# Minibinder design against a Sulfurospirillum Rrf2 family regulator

The starting design is a 66-residue minibinder that lays two helices against an Rrf2 family transcriptional regulator from an unclassified Sulfurospirillum. The target sequence may represent just one domain of that protein.

Target: MALVSTKGMYGLSALYEIYLSNSLKPIQSRDIAQKANIPQTYLEQILLILKKEKFVKSTRGVHGGYMLNIDANSIKIKDVFLALEKNLNIVETKTGNSVLDKFYDEYTKQLHQLLDLSLSELHHKYKQKRTISYTTFGL

Starting design: SLSEETRAMIFESMRSVDERQDYLFDRAQESMAQEETEGSRAYRLMLFREYRALQRMYEMLEAMLQ

The predicted pose of the binder on its target:
Amino acid sequence: MALVSTKGMYGLSALYEIYLSNSLKPIQSRDIAQKANIPQTYLEQILLILKKEKFVKSTRGVHGGYMLNIDANSIKIKDVFLALEKNLNIVETKTGNSVLDKFYDEYTKQLHQLLDLSLSELHHKYKQKRTISYTTFGL
Amino acid sequence: SLSEETRAMIFESMRSVDERQDYLFDRAQESMAQEETEGSRAYRLMLFREYRALQRMYEMLEAMLQ
């Protein structure tokens, strides 16, 4: 069983596709679903949560869809997961064993530190740069 | 240190560079899939030169975030 739920994974994936759409126009939910490979009905549930939490906004009509509601550098990944998950702890309760409790606390702390970045920072930290040469352009 | 507003502007500029670079790469791939002409190679050279210039700009912007 994965540490990040399917709901959390799909929620971040949907938000990231909205970010990539370069918000001049809203992106339609069907295009989000296609690009992020998310079942349409599940995506619609996720988008309601993201909208309720003010990460995204929607518009109606033939040109409607979703766009970011706040600047991407202000959207913290930790907060996105907190909105989609119940909590971000490795374990639900203390075990009563001081060695194991310290181990689990340290693991949880490292997870929180990894998630303490903005959507903009996530994109630029992990975007793979192409190795580009003359031959890549057929030259 | 940079303000949050300045950091946001730098990230947006880096994103704009990324998007333009993706566009140039895609145009080059489309050109390569077609029959080669004298003009098609000149076109791809123009695309490549812009791509390289944008890469230098990206690196400068990235360095400003340090």

In helix 1 of the binder, F11 rests against target N73, S120, E121 and H124, while R7 and D22 form salt bridges with target E121 and R130. Helix 2 meets the target's C-terminal tail, with binder F48 lying among target I132, S133, Y134, F137 and L139.

Nothing here was measured in a lab: the structures are predicted, and each effect is judged computationally from the modelled interface. Changes are always in the binder, and each design is made from and compared with the working design, the best so far.

Design 1. F11R/M32A is predicted to be deleterious and is not kept. In helix 1, F11 fills the site beside target H124, and M32 lies against target F137 and G138. Both changes remove hydrophobic surface, which may explain the loss, but the variant has no reliable pose from which to separate them.

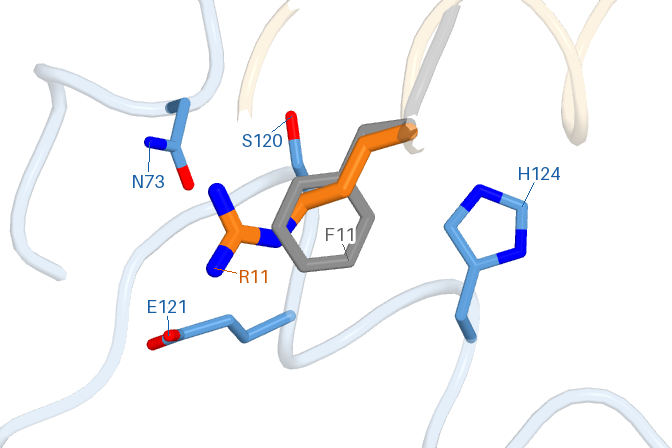
F11R laid onto the earlier design's pose near target N73, S120, E121 and H124, with the old side chain gray, the new one orange and target residues blue. The close-ups each come from a single predicted structure, whose polar contacts are dashed; only those that persist from model to model count as bonds in the text.

Design 2. With R44E/F48M, predicted binding is weaker, so the starting design stays. In helix 2, R44 donates hydrogen bonds to the backbone of target F137 and G138, which glutamate's side chain cannot do. Methionine lacks the flat ring that F48 sets against the tail. Either could matter, and the variant's placement is too uncertain to tell.

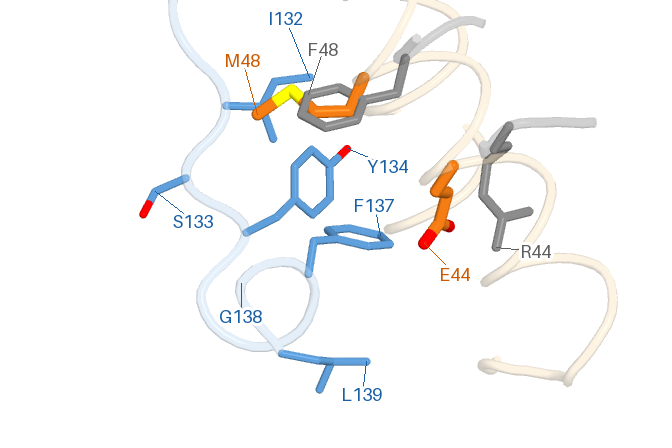
F48M and R44E beside target I132, S133, Y134, F137, G138 and L139.

Design 3. D18E gives stronger predicted binding and becomes the working design. Midway along helix 1, D18 hydrogen-bonds to target H123 and touches K127. Glutamate keeps that bond, adds packing on H123 and forms a salt bridge with K127, probably because its extra methylene extends the acid's reach. Binder R15 loses its hold on target Y19 without cancelling the gain.

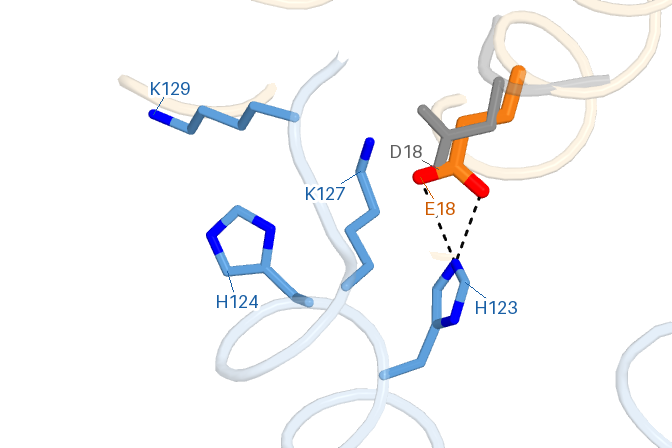
D18E with target H123, H124, K127 and K129.

Design 4. R15L/F25E is predicted to be beneficial, and both helix 1 changes are carried forward. R15, by now hydrogen-bonded to the backbone of target L20, gives way to a leucine that packs against target Y19, N22 and H123. F25 lay against target R130, I132 and T136, whereas E25 makes a salt bridge with R130 and touches T136 and F137. Binder E18 and Q21 also gain hydrogen bonds to R130, though E18 loses its bridge to target K127. An acid beside arginine and a leucine beside aromatic rings are both plausible contributors.

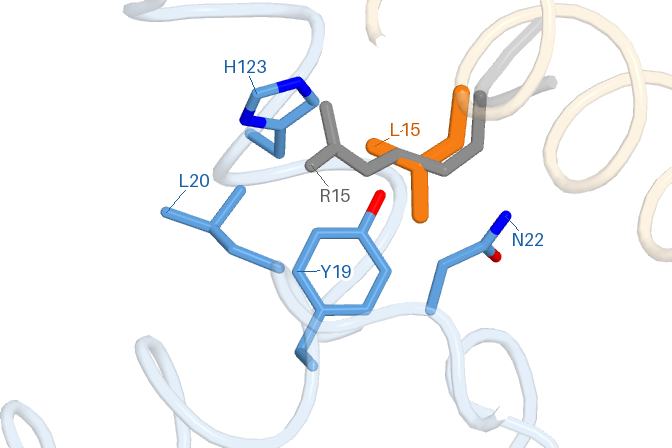
R15L with target Y19, L20, N22 and H123.

Design 5. Predicted binding is much weaker with F11S, which is discarded. Serine only grazes target N73, S120 and H124, where the ring packed closely, and binder E62 in helix 2 also loses its hydrogen bond to H124. As a lone change, this suggests that the site needs a large ring despite its polar lining.

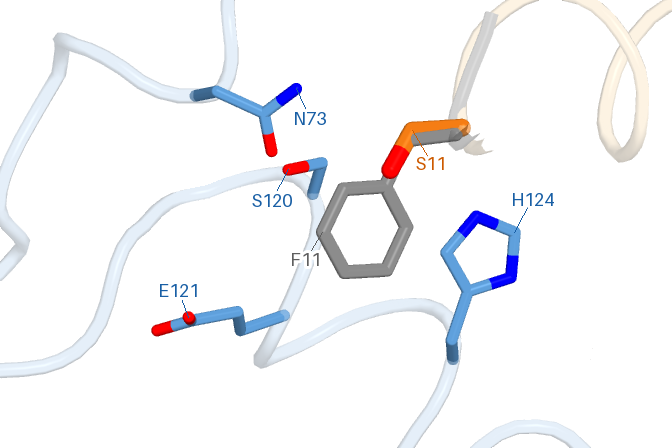
F11S with target N73, S120, E121 and H124.

Design 6. L15E/M32S is predicted to be strongly deleterious and is dropped. It puts a charge where L15 meets target Y19, N22 and H123, and a small polar group where M32 covers target F137 and G138. Lost hydrophobic packing at either end is a reasonable guess, but no dependable pose emerges.

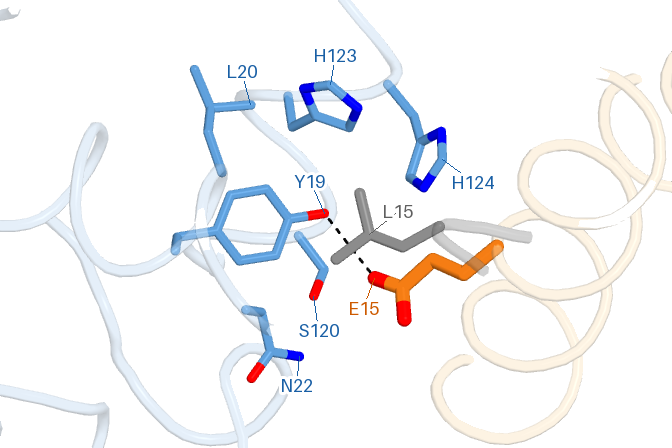
L15E with target Y19, L20, N22, S120, H123 and H124.

Design 7. For E18Y/F48Y, predicted binding is much weaker, and design 4 stands. Y18 packs against target H123, K127 and R130 and bonds to the backbone of Q128, but gives up glutamate's charge and its hydrogen bond to H123. Y48 keeps the same neighbours as F48, though its hydroxyl may be costly in a largely hydrophobic site. Binder E62 again lets go of target H124. New contacts, including those of binder Y58 with target K127, do not make up the difference.

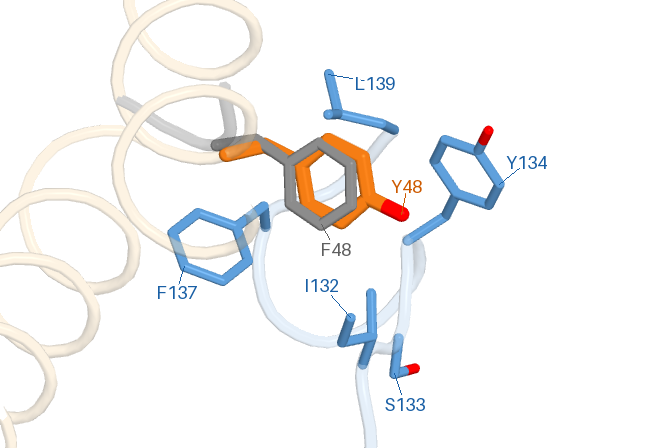
F48Y with target I132, S133, Y134, F137 and L139.

Design 8. Y51A/R52V yields stronger predicted binding and is the new working design. In helix 2, alanine still packs against target I132 and F137, as tyrosine did. R52 only brushed target I132 and Y134, and valine only brushes I132. Smaller side chains may let the tail settle more comfortably, but the contacts do not explain the gain.

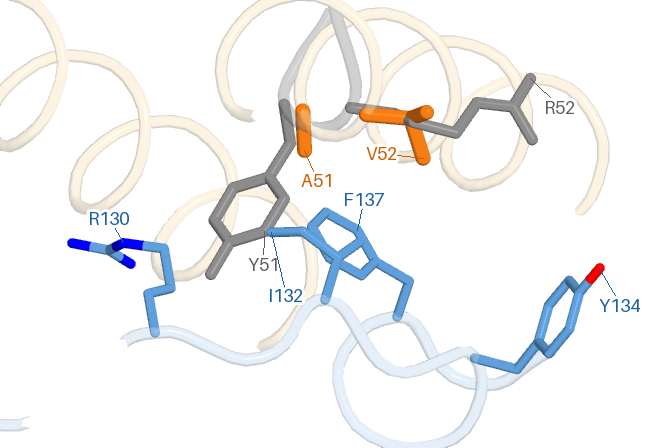
Y51A and R52V with target R130, I132, Y134 and F137.

Design 9. F48S/A51M is predicted to be strongly deleterious and is set aside. Serine retains contact with target Y134 and F137 but loses I132, S133 and L139, and binder E25 slips off F137. M51 touches the same residues as alanine. The missing ring is the likelier cause, although it is not tested alone.

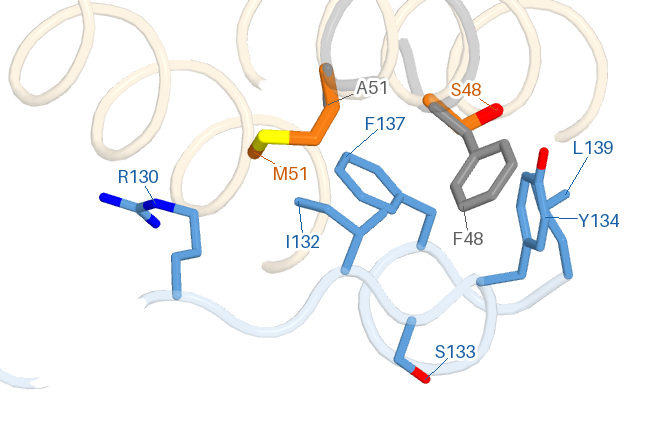
F48S and A51M with target R130, I132, S133, Y134, F137 and L139.

Design 10. D22S/E25D weakens predicted binding, so design 8 stays. S22 loses the salt bridge to target R130 and finds no lasting partner. D25 keeps its own bridge but no longer reaches target T136 or F137, and the hydrogen bonds from binder E18 and Q21 to R130 disappear. The group around this arginine seems to need more than one short acid.

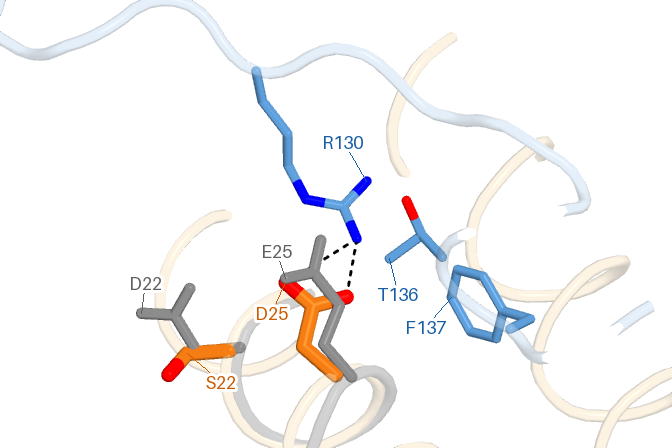
E25D and D22S with target R130, T136 and F137.

Design 11. Predicted binding is weaker with E25L/M32R, and neither change is kept. Leucine touches target F137 but cannot pair with R130. R32 bonds to the backbone of target T135 and stays against G138, yet gives up methionine's packing on F137. That bond, and a restored salt bridge between binder E18 and target K127, apparently fail to repay the losses.

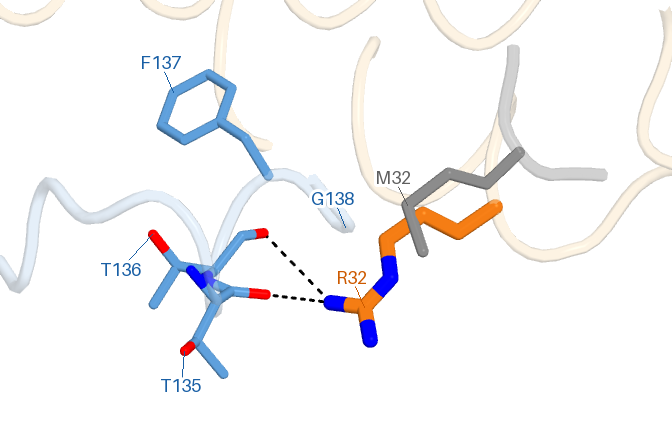
M32R with target T135, T136, F137 and G138.

Design 12. E19H/R41Q is predicted to be neutral, leaving the working design as it is. In helix 1, histidine trades glutamate's hydrogen bond to target N22 for one to the backbone of L20, while still resting on N22. In helix 2, Q41 largely loses the packing and backbone bond that R41 made with target L139. The two effects may be small, or may cancel.

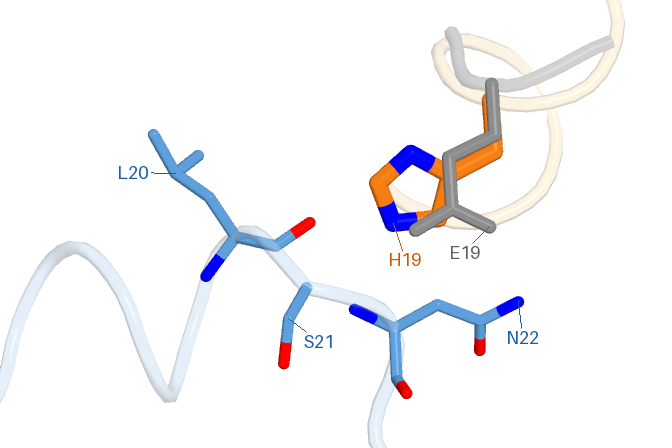
E19H with target L20, S21 and N22.

Design 13. F11Y leaves predicted binding about the same and is not adopted. Tyrosine packs against the same target residues, N73, S120, E121 and H124, although binder R7 loses its salt bridge to E121. Set beside F11S, this suggests that the ring matters and that its polar surroundings tolerate a hydroxyl.

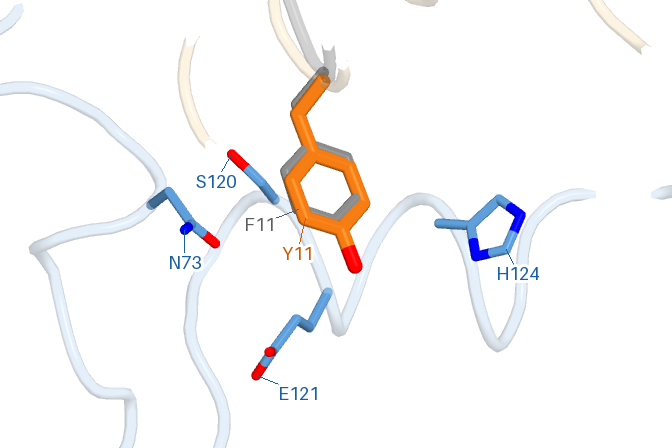
F11Y with target N73, S120, E121 and H124.

Design 14. F11Y/E19N is predicted to be neutral, and design 8 remains in place. Y11 behaves as before, again at the expense of binder R7's salt bridge. N19 loses the hydrogen bond to target N22 and only skims L20 and N22. Since F11Y alone changes little, that bond appears dispensable.

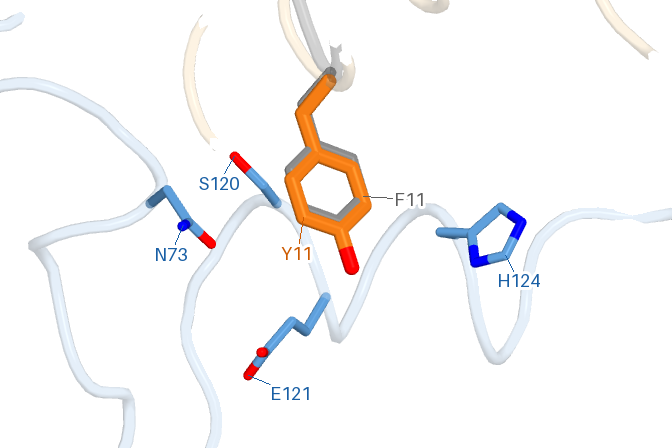
F11Y, from the design that also carries E19N, with target N73, S120, E121 and H124.

Design 15. With S16F/E18L/E62D, predicted binding is much weaker, and the changes are dropped. Phenylalanine adds bulk where S16 hardly reached target N22. Leucine cannot make E18's hydrogen bond to target H123, and aspartate may be too short for E62's bond to target H124. These remain guesses, as the variant cannot be placed with confidence.

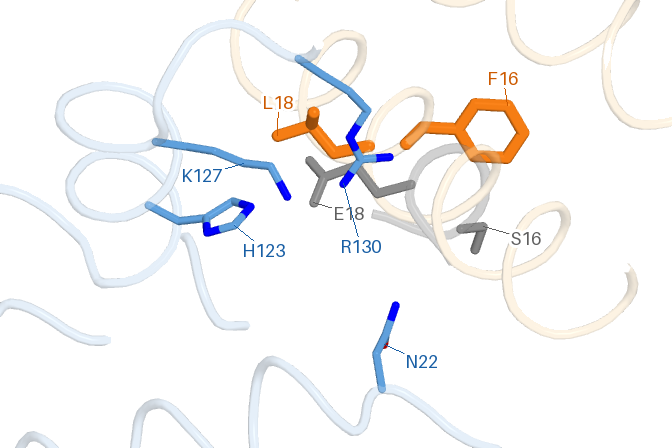
E18L and S16F with target N22, H123, K127 and R130.

Design 16. A8G/E12R/E19H, all in helix 1, is predicted to be beneficial and becomes the working design. G8, like alanine, only brushes target D71 and N73. E12 had no stable partner, whereas R12 forms a salt bridge with target D71. H19 bonds to the backbone of target L20, as in the neutral design 12. The charge reversal is therefore the most plausible source of the gain, though no design isolates it.

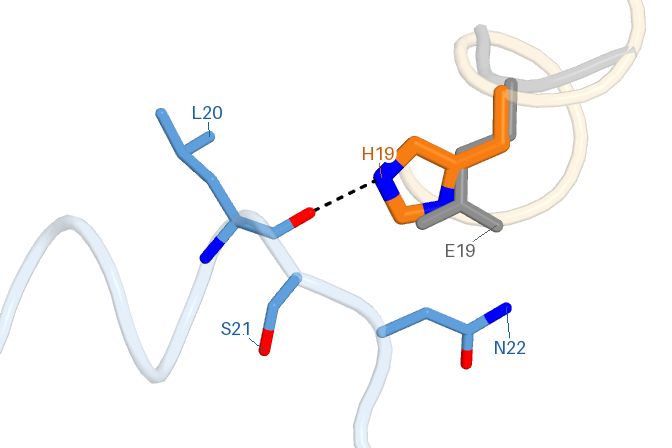
E19H with target L20, S21 and N22.

Design 17. R7K/M57R/M60R makes little difference to predicted binding and is not carried forward. K7 loses the salt bridge to target E121 and just grazes N73. Binder E4 gains a backbone hydrogen bond with N73 but sits near the like charge of E121. Positions 57 and 60 in helix 2 make no sustained target contact before or after, which probably explains their tolerance.

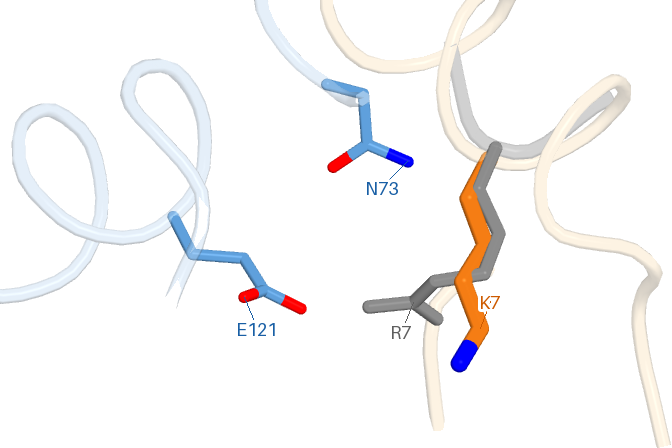
R7K with target N73 and E121.

Design 18. F11Y, now made on design 16, is predicted to be neutral and is not kept. The ring holds its place against target N73, S120, E121 and H124, and binder R7 once more loses its bridge to E121 with no evident net cost.

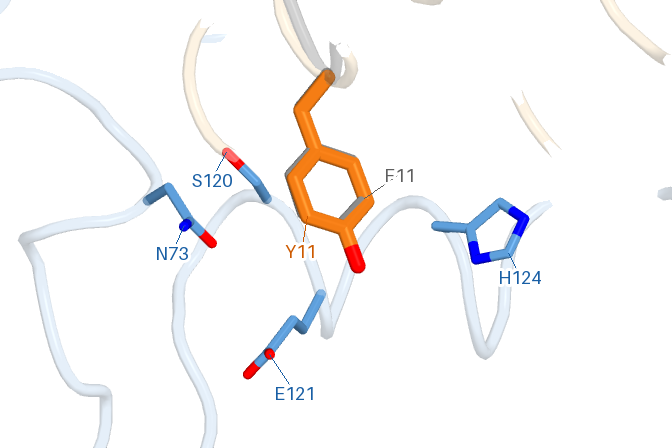
F11Y on the design 16 background, with target N73, S120, E121 and H124.

The best design overall is design 16, which carries A8G/E12R/R15L/D18E/E19H/F25E/Y51A/R52V. Its modelled interface is confident, and its predicted binding is much stronger than that of the starting design.

Final design: SLSEETRGMIFRSMLSVEHRQDYLEDRAQESMAQEETEGSRAYRLMLFREAVALQRMYEMLEAMLQ

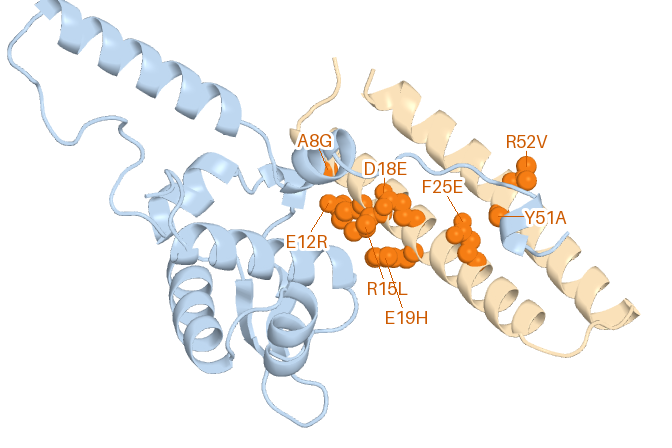
The whole final complex, with the target pale blue, the binder pale orange and side chains that differ from the start as orange spheres.

For this target, the predictions favor two aromatic anchors. Binder position 11 takes phenylalanine or tyrosine against target N73, S120, E121 and H124, and fares badly with serine. Position 48 does best as phenylalanine against the tail, where every replacement tried, always alongside another change, lowers predicted binding. Around it, the favored binder keeps M32 and R44 on target F137 and G138, with the smaller A51 and V52 nearby.

Between the anchors, the predictions favor acids with enough reach: binder E18 toward target H123 and K127, and binder D22 and E25 around target R130. They also favor leucine at position 15 against target Y19 and, probably, arginine at position 12 opposite target D71. Binder positions 7, 19, 41, 57 and 60 look more forgiving. The changes to avoid are those that shrink the anchors, strip acids from the central group, or put polar side chains at positions 15 and 32.